Mutating a nanobody against a Nitrospira DUF2489 domain-containing protein

Target, the DUF2489 domain-containing protein from Nitrospira (possibly one domain of it): MSLPDIIKARKLAELRTVATAMIEDRMHLVEGTRKINRLRFEIDEPGHEVFNAIIAFEDDTEAFPIGKLRAEYEPNHLKRLDDKMNKLIDDCKPDILAACQEILRTFPKGGEV

Starting nanobody, numbered sequentially rather than by an antibody scheme: QVQLVETGGGLVQTGGSLRLSCKASGRNIRLLAMGWFRQAPGKERDFVAKIGWSGRITTYADSVKGRFTISRDNASNMVYLLMNNLKPEDTAVYYCAARSFSRSGSTSPEGYDYWGQGTQVTVSS

Modelled complex:
């Protein structure tokens, strides 16, 4: 097994882990979307149509602060951004979770084929 | 794959209003980010406005902010540009554009893969 094959297998496992965490409400949708948007390149499938909703949602949400960056925002401004982000999450969540389930179907665990 | 057709251009006096329409057809067009660009003779295509696939996130060029409104109606597969308080410098061919899923959203023409044929807007003094 070549080094590229080993790296791809690790990234496919990470992709499944992130998609599952999003479905199980263990990972914030914007955080998970940003991870998947990076991972699609690392598995050499950046244009696969299963990622279409992920790419679109990442584009719509790229400006919202998550993680450590949030500490740099004025609290009232951060609240207004969060209200806008959460409304967008609520509107798009069915499409994003459907995409996550399709990702798991499209990139299943190895060893079965 | 995706086709875009603009309508609603024409001649209007300074201070007037027009509404441009863009009919999108194809698969998964709800998921596309859409935008309006304009091009005066001998100039590059300039960004006017963009709208995200959900319809909730909009961005405007500074020169049109407060005067133009982009919107979309996913039930009819339409994107609109309402242009108020038009000025002679708004005279251009206006193009509807859509961004493919494999490219980041952008205010530059290089970020868009699908283009309409354009509709002329002429603003007279």
């Amino acid at each position: 097994m070549s080094l590229p094959d080993i790296i791809k297998a690790r990234k496919l496992a990470e992709l499944r882990t992130v998609a599952t965490a999003m479905i199980e409400d263990r990972m914030h949708l914007v955080e998970g979307t940003r991870k998947i948007n990076r991972l699609r390149f690392e598995i050499d499938e950046p244009g696969h149509e299963v990622f279409n909703a992920i790419i679109a949602f990442e584009d719509d949400t790229e400006a919202f602060p998550i993680g450590k960056l949030r500490a740099e925002y004025e609290p009232n401004h951060l609240k207004r951004l969060d209200d806008k982000m959460n409304k967008l999450i609520d509107d798009c969540k069915p499409d994003i979770l459907a995409a996550c389930q399709e990702i798991l179907r499209t990139f299943p665990k190895g060893g079965e084929v | 794959q995706v086709q875009l057709v603009e309508t609603g251009g024409g001649l209007v006096q300074t201070g007037g209003s027009l509404r441009l329409s863009c009919k999108a057809s194809g698969r998964n067009i709800r998921l596309l980010a859409m935008g309006w660009f304009r091009q005066a003779p001998g100039k590059e295509r300039d960004f006017v406005a963009k709208i995200g696939w959900s319809g909730r996130i909009t961005t405007y060029a500074d020169s049109v902010k407060g005067r133009f409104t982009i919107s979309r109606d996913n039930a009819s597969n339409m994107v609109y540009l309402l242009m108020n308080n038009l000025k002679p410098e708004d005279t251009a061919v206006y193009y509807c554009a859509a961004r493919s899923f494999s490219r980041s959203g952008s205010t530059s023409p290089e970020g868009y893969d699908y283009w309409g044929q354009g509709t002329q807007v002429t603003v007279s003094s």

The structures and binding effects described here, however plausible, were computed rather than measured.

1. The first round tried W53L in CDR2, where the binder's Trp53 lay against target Ala56, Phe57 and Cys92. Checked in silico, it looked like a downgrade, and the starting design remained the parent sequence. No reliable binding pose emerged, suggesting that leucine could not fill the space of the broad indole ring.

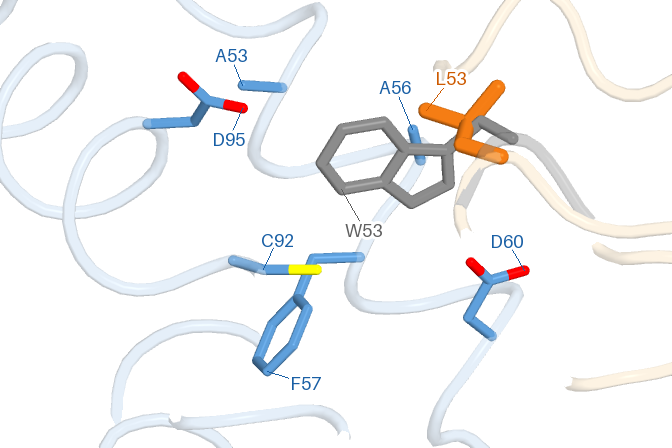
W53L laid onto the earlier pose by target Ala56, Phe57 and Cys92, with the old side chain gray, the new one orange and target residues blue. Each close-up shows one of several predicted models, with close polar atoms joined by dashes; some don't hold up in repeat predictions, and the text doesn't count them.

2. L31F enlarged a CDR1 leucine that only grazed target Asn52, Ala53 and Ala56. The swap was predicted to give a far stronger binder, which became the parent sequence. Phe31 settled against target Asn52, Ala53 and Asp95, and binder Asn28 gained a hydrogen bond to target Glu49. The ring probably filled room beside the small alanines that leucine had left empty.

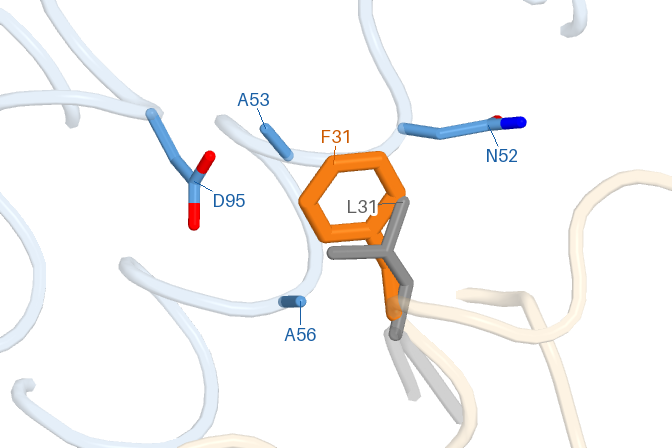
L31F with target Asn52, Ala53, Ala56 and Asp95.

3. F101L/S106G altered CDR3, where Phe101 brushed target Ile55 and Ser106 had no lasting contact. For this variant, the modelled interface bound about as well, and the parent sequence stayed. Leu101 met target Asn52, Ile55 and Ala56, and binder Ser54 reached target Leu88, but binder Phe31 left target Asp95. These changes may have cancelled out.

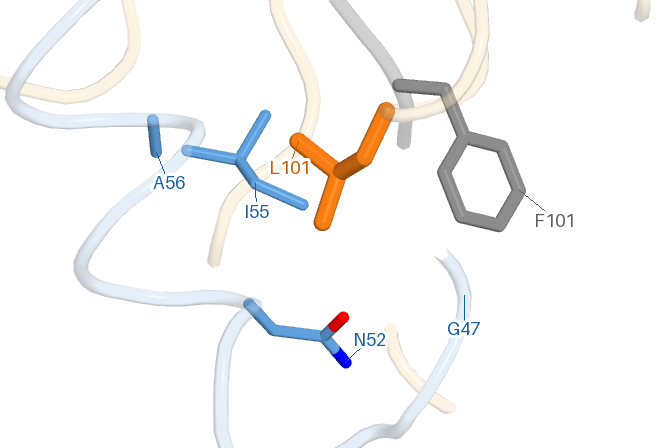
F101L with target Asn52, Ile55 and Ala56.

4. F101L alone again replaced the ring that brushed target Ile55. In predicted binding, it was on par with the parent sequence and was not kept. Leu101 touched target Asn52 and Ala56, while the backbone of binder Trp53 hydrogen-bonded to target Asp60. Position 101 apparently accepted either hydrophobic side chain.

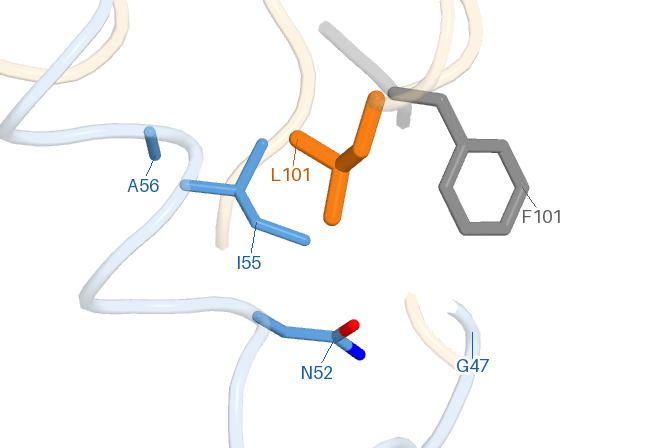
F101L with target Gly47, Asn52, Ile55 and Ala56.

5. F31A/F101L combined that mutation with removal of the CDR1 ring resting on target Asn52, Ala53 and Asp95. In the computed comparison, a large advantage went to the parent sequence. The variant could not be placed reliably on the target. Since F101L alone had been neutral, losing Phe31 was the likely cause.

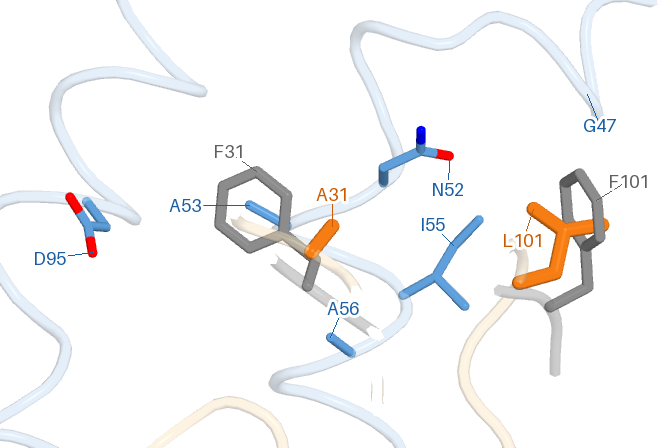
F31A/F101L with target Asn52, Ala53, Ile55 and Asp95.

6. F31L/S108G returned the same ring to leucine and changed CDR3 Ser108, which had no stable target contact. The prediction rendered this binder far less potent than the parent sequence. The pose shifted, Leu31 held no contact, and binder Asn28 lost target Glu49, although binder Leu32 met target Ile55 and Ala56. As in round 2, leucine seemed a poor fit here.

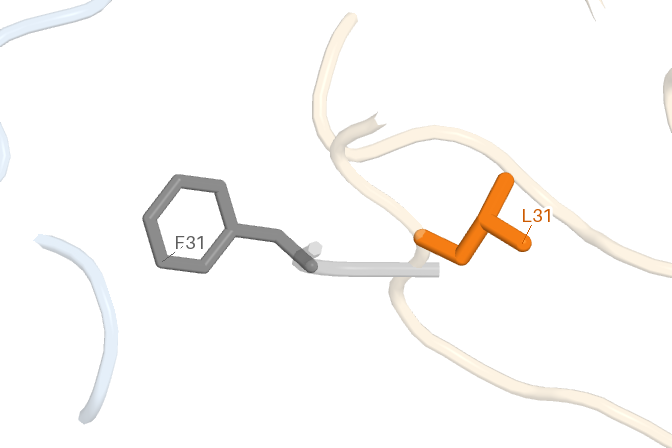
F31L, with the old binder laid onto the new pose and no target residue near enough to draw.

7. I57L/S102Y changed CDR2 Ile57, which sat against target Asp60 and Leu88, and CDR3 Ser102, which skimmed target Ile55. In silico, this looked like a severe downgrade. Tyr102 reached target Pro46 and Gly47, hydrogen-bonding to the latter's backbone, but Leu57 lost target Leu88 and binder Ser54 lost its backbone bond to target Asp60. Isoleucine's branching may have fitted better, though neither mutation was isolated.

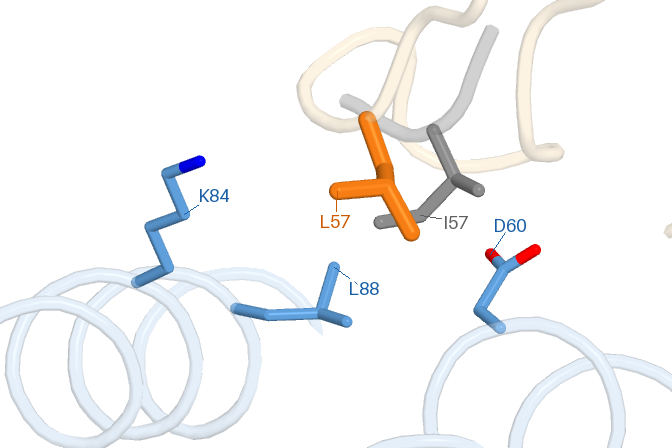
I57L with target Asp60, Lys84 and Leu88.

8. R27G/S104A removed a CDR1 arginine salt-bridged to target Glu49 and a CDR3 serine with no steady partner. Swapping these in was expected to leave a weaker binder than the parent sequence. Neither new residue engaged the target, and binder Asn28 also lost its bond to Glu49. Abandoning that carboxylate was a plausible cause, although S104A could have contributed.

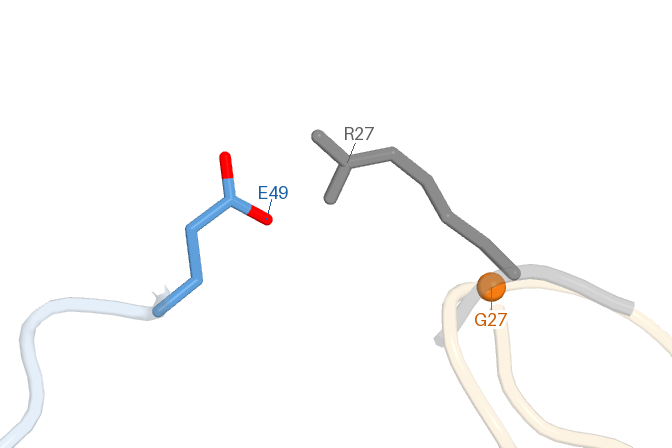
R27G with target Glu49.

9. S54G changed a CDR2 serine whose side chain and backbone both hydrogen-bonded to target Asp60. For this variant, the interface was predicted to bind worse. Gly54 made no lasting contact, while CDR3 gained contacts with target Arg40, Phe41 and Gly47. These apparently did not repay the lost bonds to the aspartate.

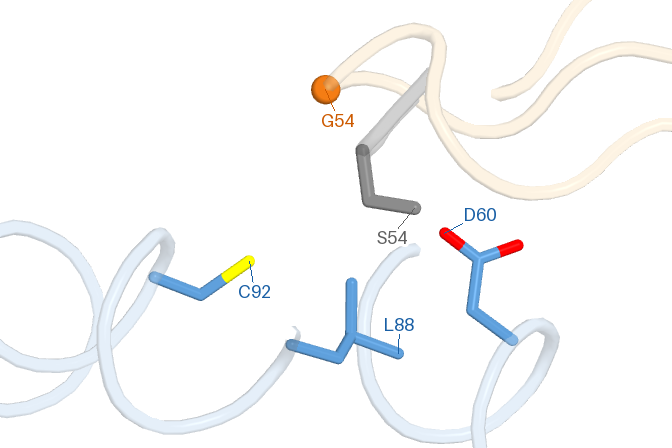
S54G with target Asp60, Leu88 and Cys92.

10. I57L/S104R revisited the isoleucine on target Asp60 and Leu88, along with the binder's unengaged Ser104. In modelled binding, the variant was far inferior to the parent sequence. Leu57 again lost target Leu88, binder Ser54 lost a hydrogen bond to target Asp60, and Arg104 found no partner. The echo of round 7 suggested, without proving, that shape mattered at position 57 as well as hydrophobicity.

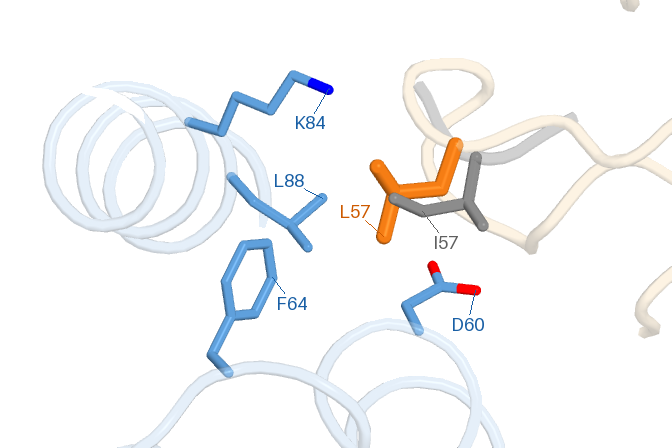
I57L with target Asp60, Phe64, Lys84 and Leu88.

11. S102I replaced the CDR3 serine that skimmed target Ile55. Predicted binding was roughly a tie, so the parent sequence stayed. Ile102 made no steady contact, though binder Asn28 now rested against target Glu49. An added hydrophobic group presumably offered little without a surface to bury against.

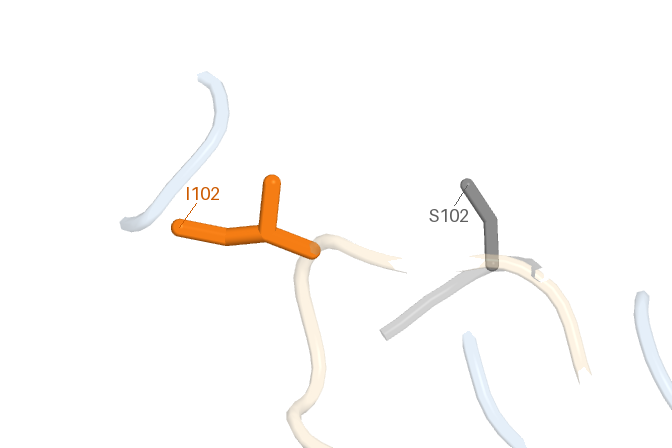
S102I, with the old binder laid onto the new pose and no target residue near enough to draw.

12. S54R/F101L replaced the serine bonded to target Asp60 and the ring brushing target Ile55. Modelling suggested that the pair rendered the binder more potent, and both entered the parent sequence. Arg54 formed salt bridges with target Asp91 and Asp95, hydrogen-bonded to the Asp91 backbone and lay against Cys92. Leu101 touched target Ile55 and bonded through its backbone to target Arg40. Binder Trp53 left target Phe57 but hydrogen-bonded to Asp60, and binder Lys50 paired with target Asp59. With F101L neutral alone, the gain probably came from a long, positive side chain reaching an acidic patch.

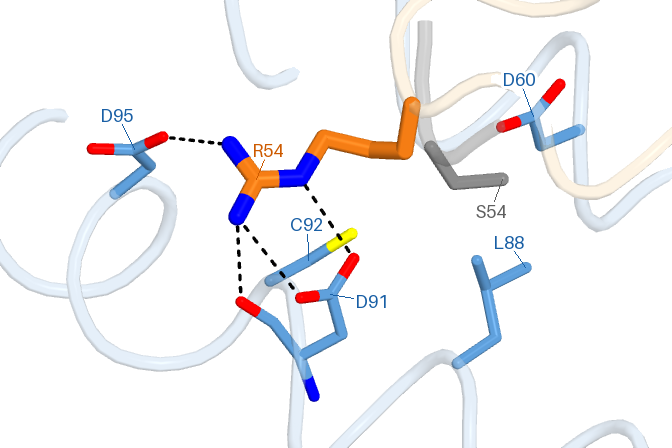
S54R with target Asp60, Asp91, Cys92 and Asp95.

13. K50H/I57N altered CDR2, where Lys50 paired with target Asp59 and Ile57 lay against target Asp60, Lys84 and Leu88. Checked computationally, it looked like a major downgrade. His50 had no stable contact, Asn57 kept only target Leu88, and hydrogen bonds to target Glu49 and Arg40 disappeared elsewhere. Histidine is mostly uncharged and asparagine is polar, so lost charge, lost hydrophobic packing or both could have been responsible.

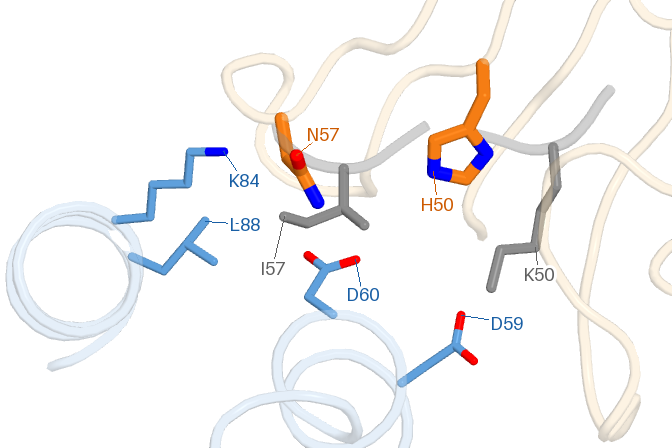
K50H/I57N with target Asp59, Asp60, Lys84 and Leu88.

14. R54P/L101F changed the arginine bridging target Asp91 and Asp95 and the leucine contacting target Arg40 and Ile55. The swap left a far weaker predicted binder. Pro54 touched target Asp91 and Cys92 without salt bridges, Phe101 met target Asn52 and Ile55, and binder Trp53 lost its bond to target Asp60. Given the earlier tolerance at position 101, proline was the likelier cause: like glycine, it had no side-chain donor for an aspartate.

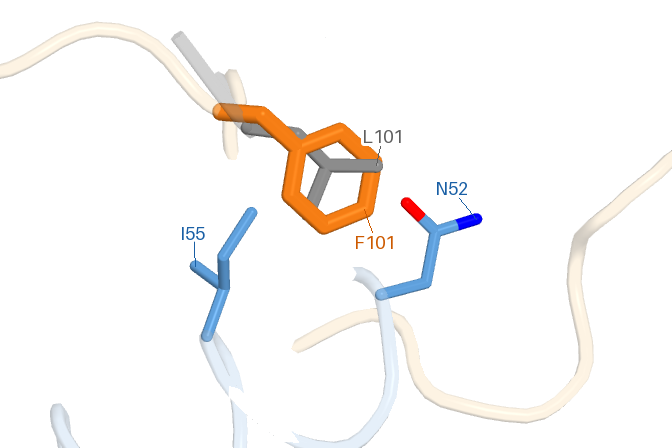
L101F with target Asn52 and Ile55.

15. S106G/G111A changed CDR3, where Ser106 grazed target Asp59 and Gly111 had no steady contact. For this variant, the modelled interface bound better, and it became the parent sequence. Neither new residue engaged the target. The backbone of binder Arg103 bonded to target Arg40, but binder Arg99 came near that like charge and binder Lys50 lost target Asp59. These contacts did not clearly explain the gain.

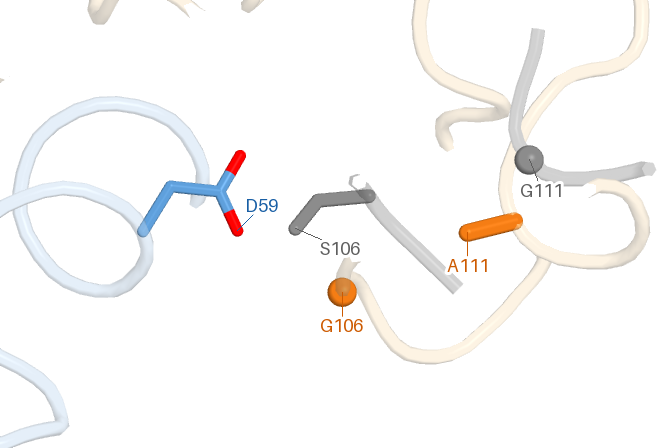
S106G/G111A with target Asp59.

16. R56L/S108G replaced CDR2 Arg56, which lay on target Leu88 and salt-bridged to Asp91, and the binder's unengaged Ser108. In expected binding, the variant was on par with the parent sequence and was not kept. Leu56 rested on both target residues, Gly108 stayed free, and binder Lys50 switched from target Glu62 to Asp59. Packing may have compensated for the missing charge.

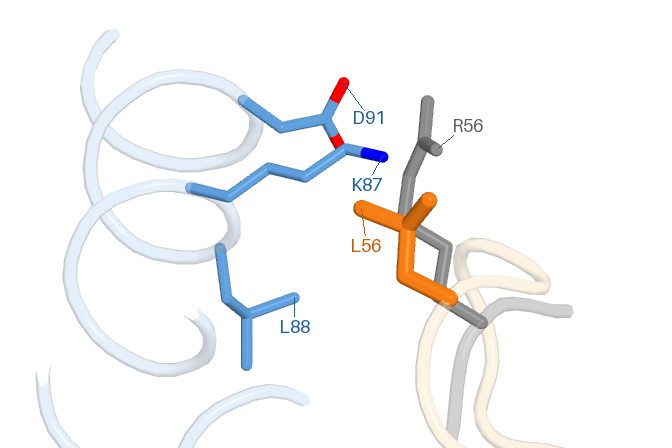
R56L with target Lys87, Leu88 and Asp91.

17. F31A/R103K changed the ring on target Asn52, Ala53 and Ala56 and the CDR3 arginine whose backbone bonded to target Arg40. The predicted advantage lay heavily with the parent sequence. Ala31 only grazed target Ala56, Lys103 held no contact, and binder Asn28 lost target Glu49. This again fitted a need for bulk at position 31, although R103K may have added to the loss.

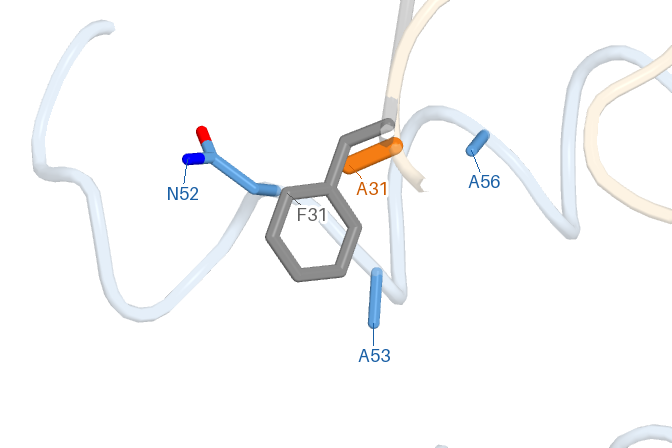
F31A with target Asn52, Ala53 and Ala56.

18. W53H replaced the CDR2 tryptophan that covered target Ala56, Cys92 and Asp95 and hydrogen-bonded to Asp60. It was predicted to render the binder far less potent than the parent sequence. As with leucine, no dependable pose emerged. Histidine is aromatic and can donate a hydrogen bond, so the indole's larger nonpolar surface probably mattered.

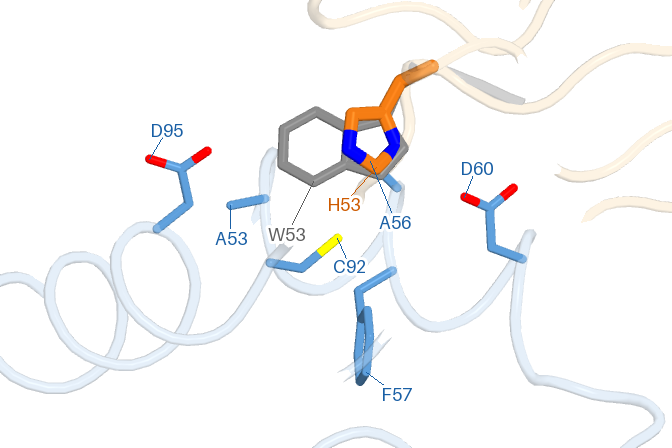
W53H laid onto the earlier pose by target Ala56, Asp60, Cys92 and Asp95.

The best design came from round 15 and carried L31F/S54R/F101L/S106G/G111A. It was predicted to bind far better than the starting nanobody, with a confidently modelled interface.

Final sequence: QVQLVETGGGLVQTGGSLRLSCKASGRNIRFLAMGWFRQAPGKERDFVAKIGWRGRITTYADSVKGRFTISRDNASNMVYLLMNNLKPEDTAVYYCAARSLSRSGGTSPEAYDYWGQGTQVTVSS

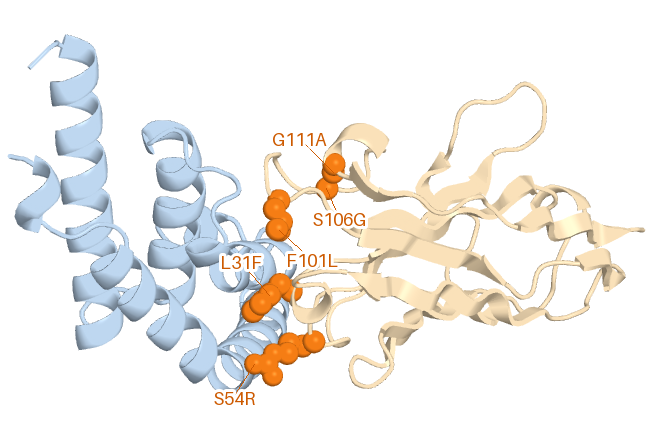
The whole final complex, with the target pale blue, the binder pale orange and side chains differing from the start as orange spheres.

Overall, the predictions favored large aromatic side chains against the target's helical surface around Ala53, Ala56 and Cys92, supplied by binder Phe31 and Trp53. Around these, they favored positive charges facing the target's acids, most clearly binder Arg54 at target Asp91 and Asp95. Binder Arg27, Lys50 and Arg99 paired with target Glu49, Glu62 and Asp59, respectively, though none was tested alone. Paired mutations also pointed to keeping the branched, hydrophobic Ile57 against target Leu88.

Binder position 101 accepted leucine or phenylalanine, 56 apparently arginine or leucine, and 102 serine or isoleucine, while Gly106 with Ala111 was favored without steady target contact. The predictions argued against shrinking binder Phe31 or Trp53, placing glycine or proline at 54, reshaping Ile57 or giving up the bonds to target Glu49.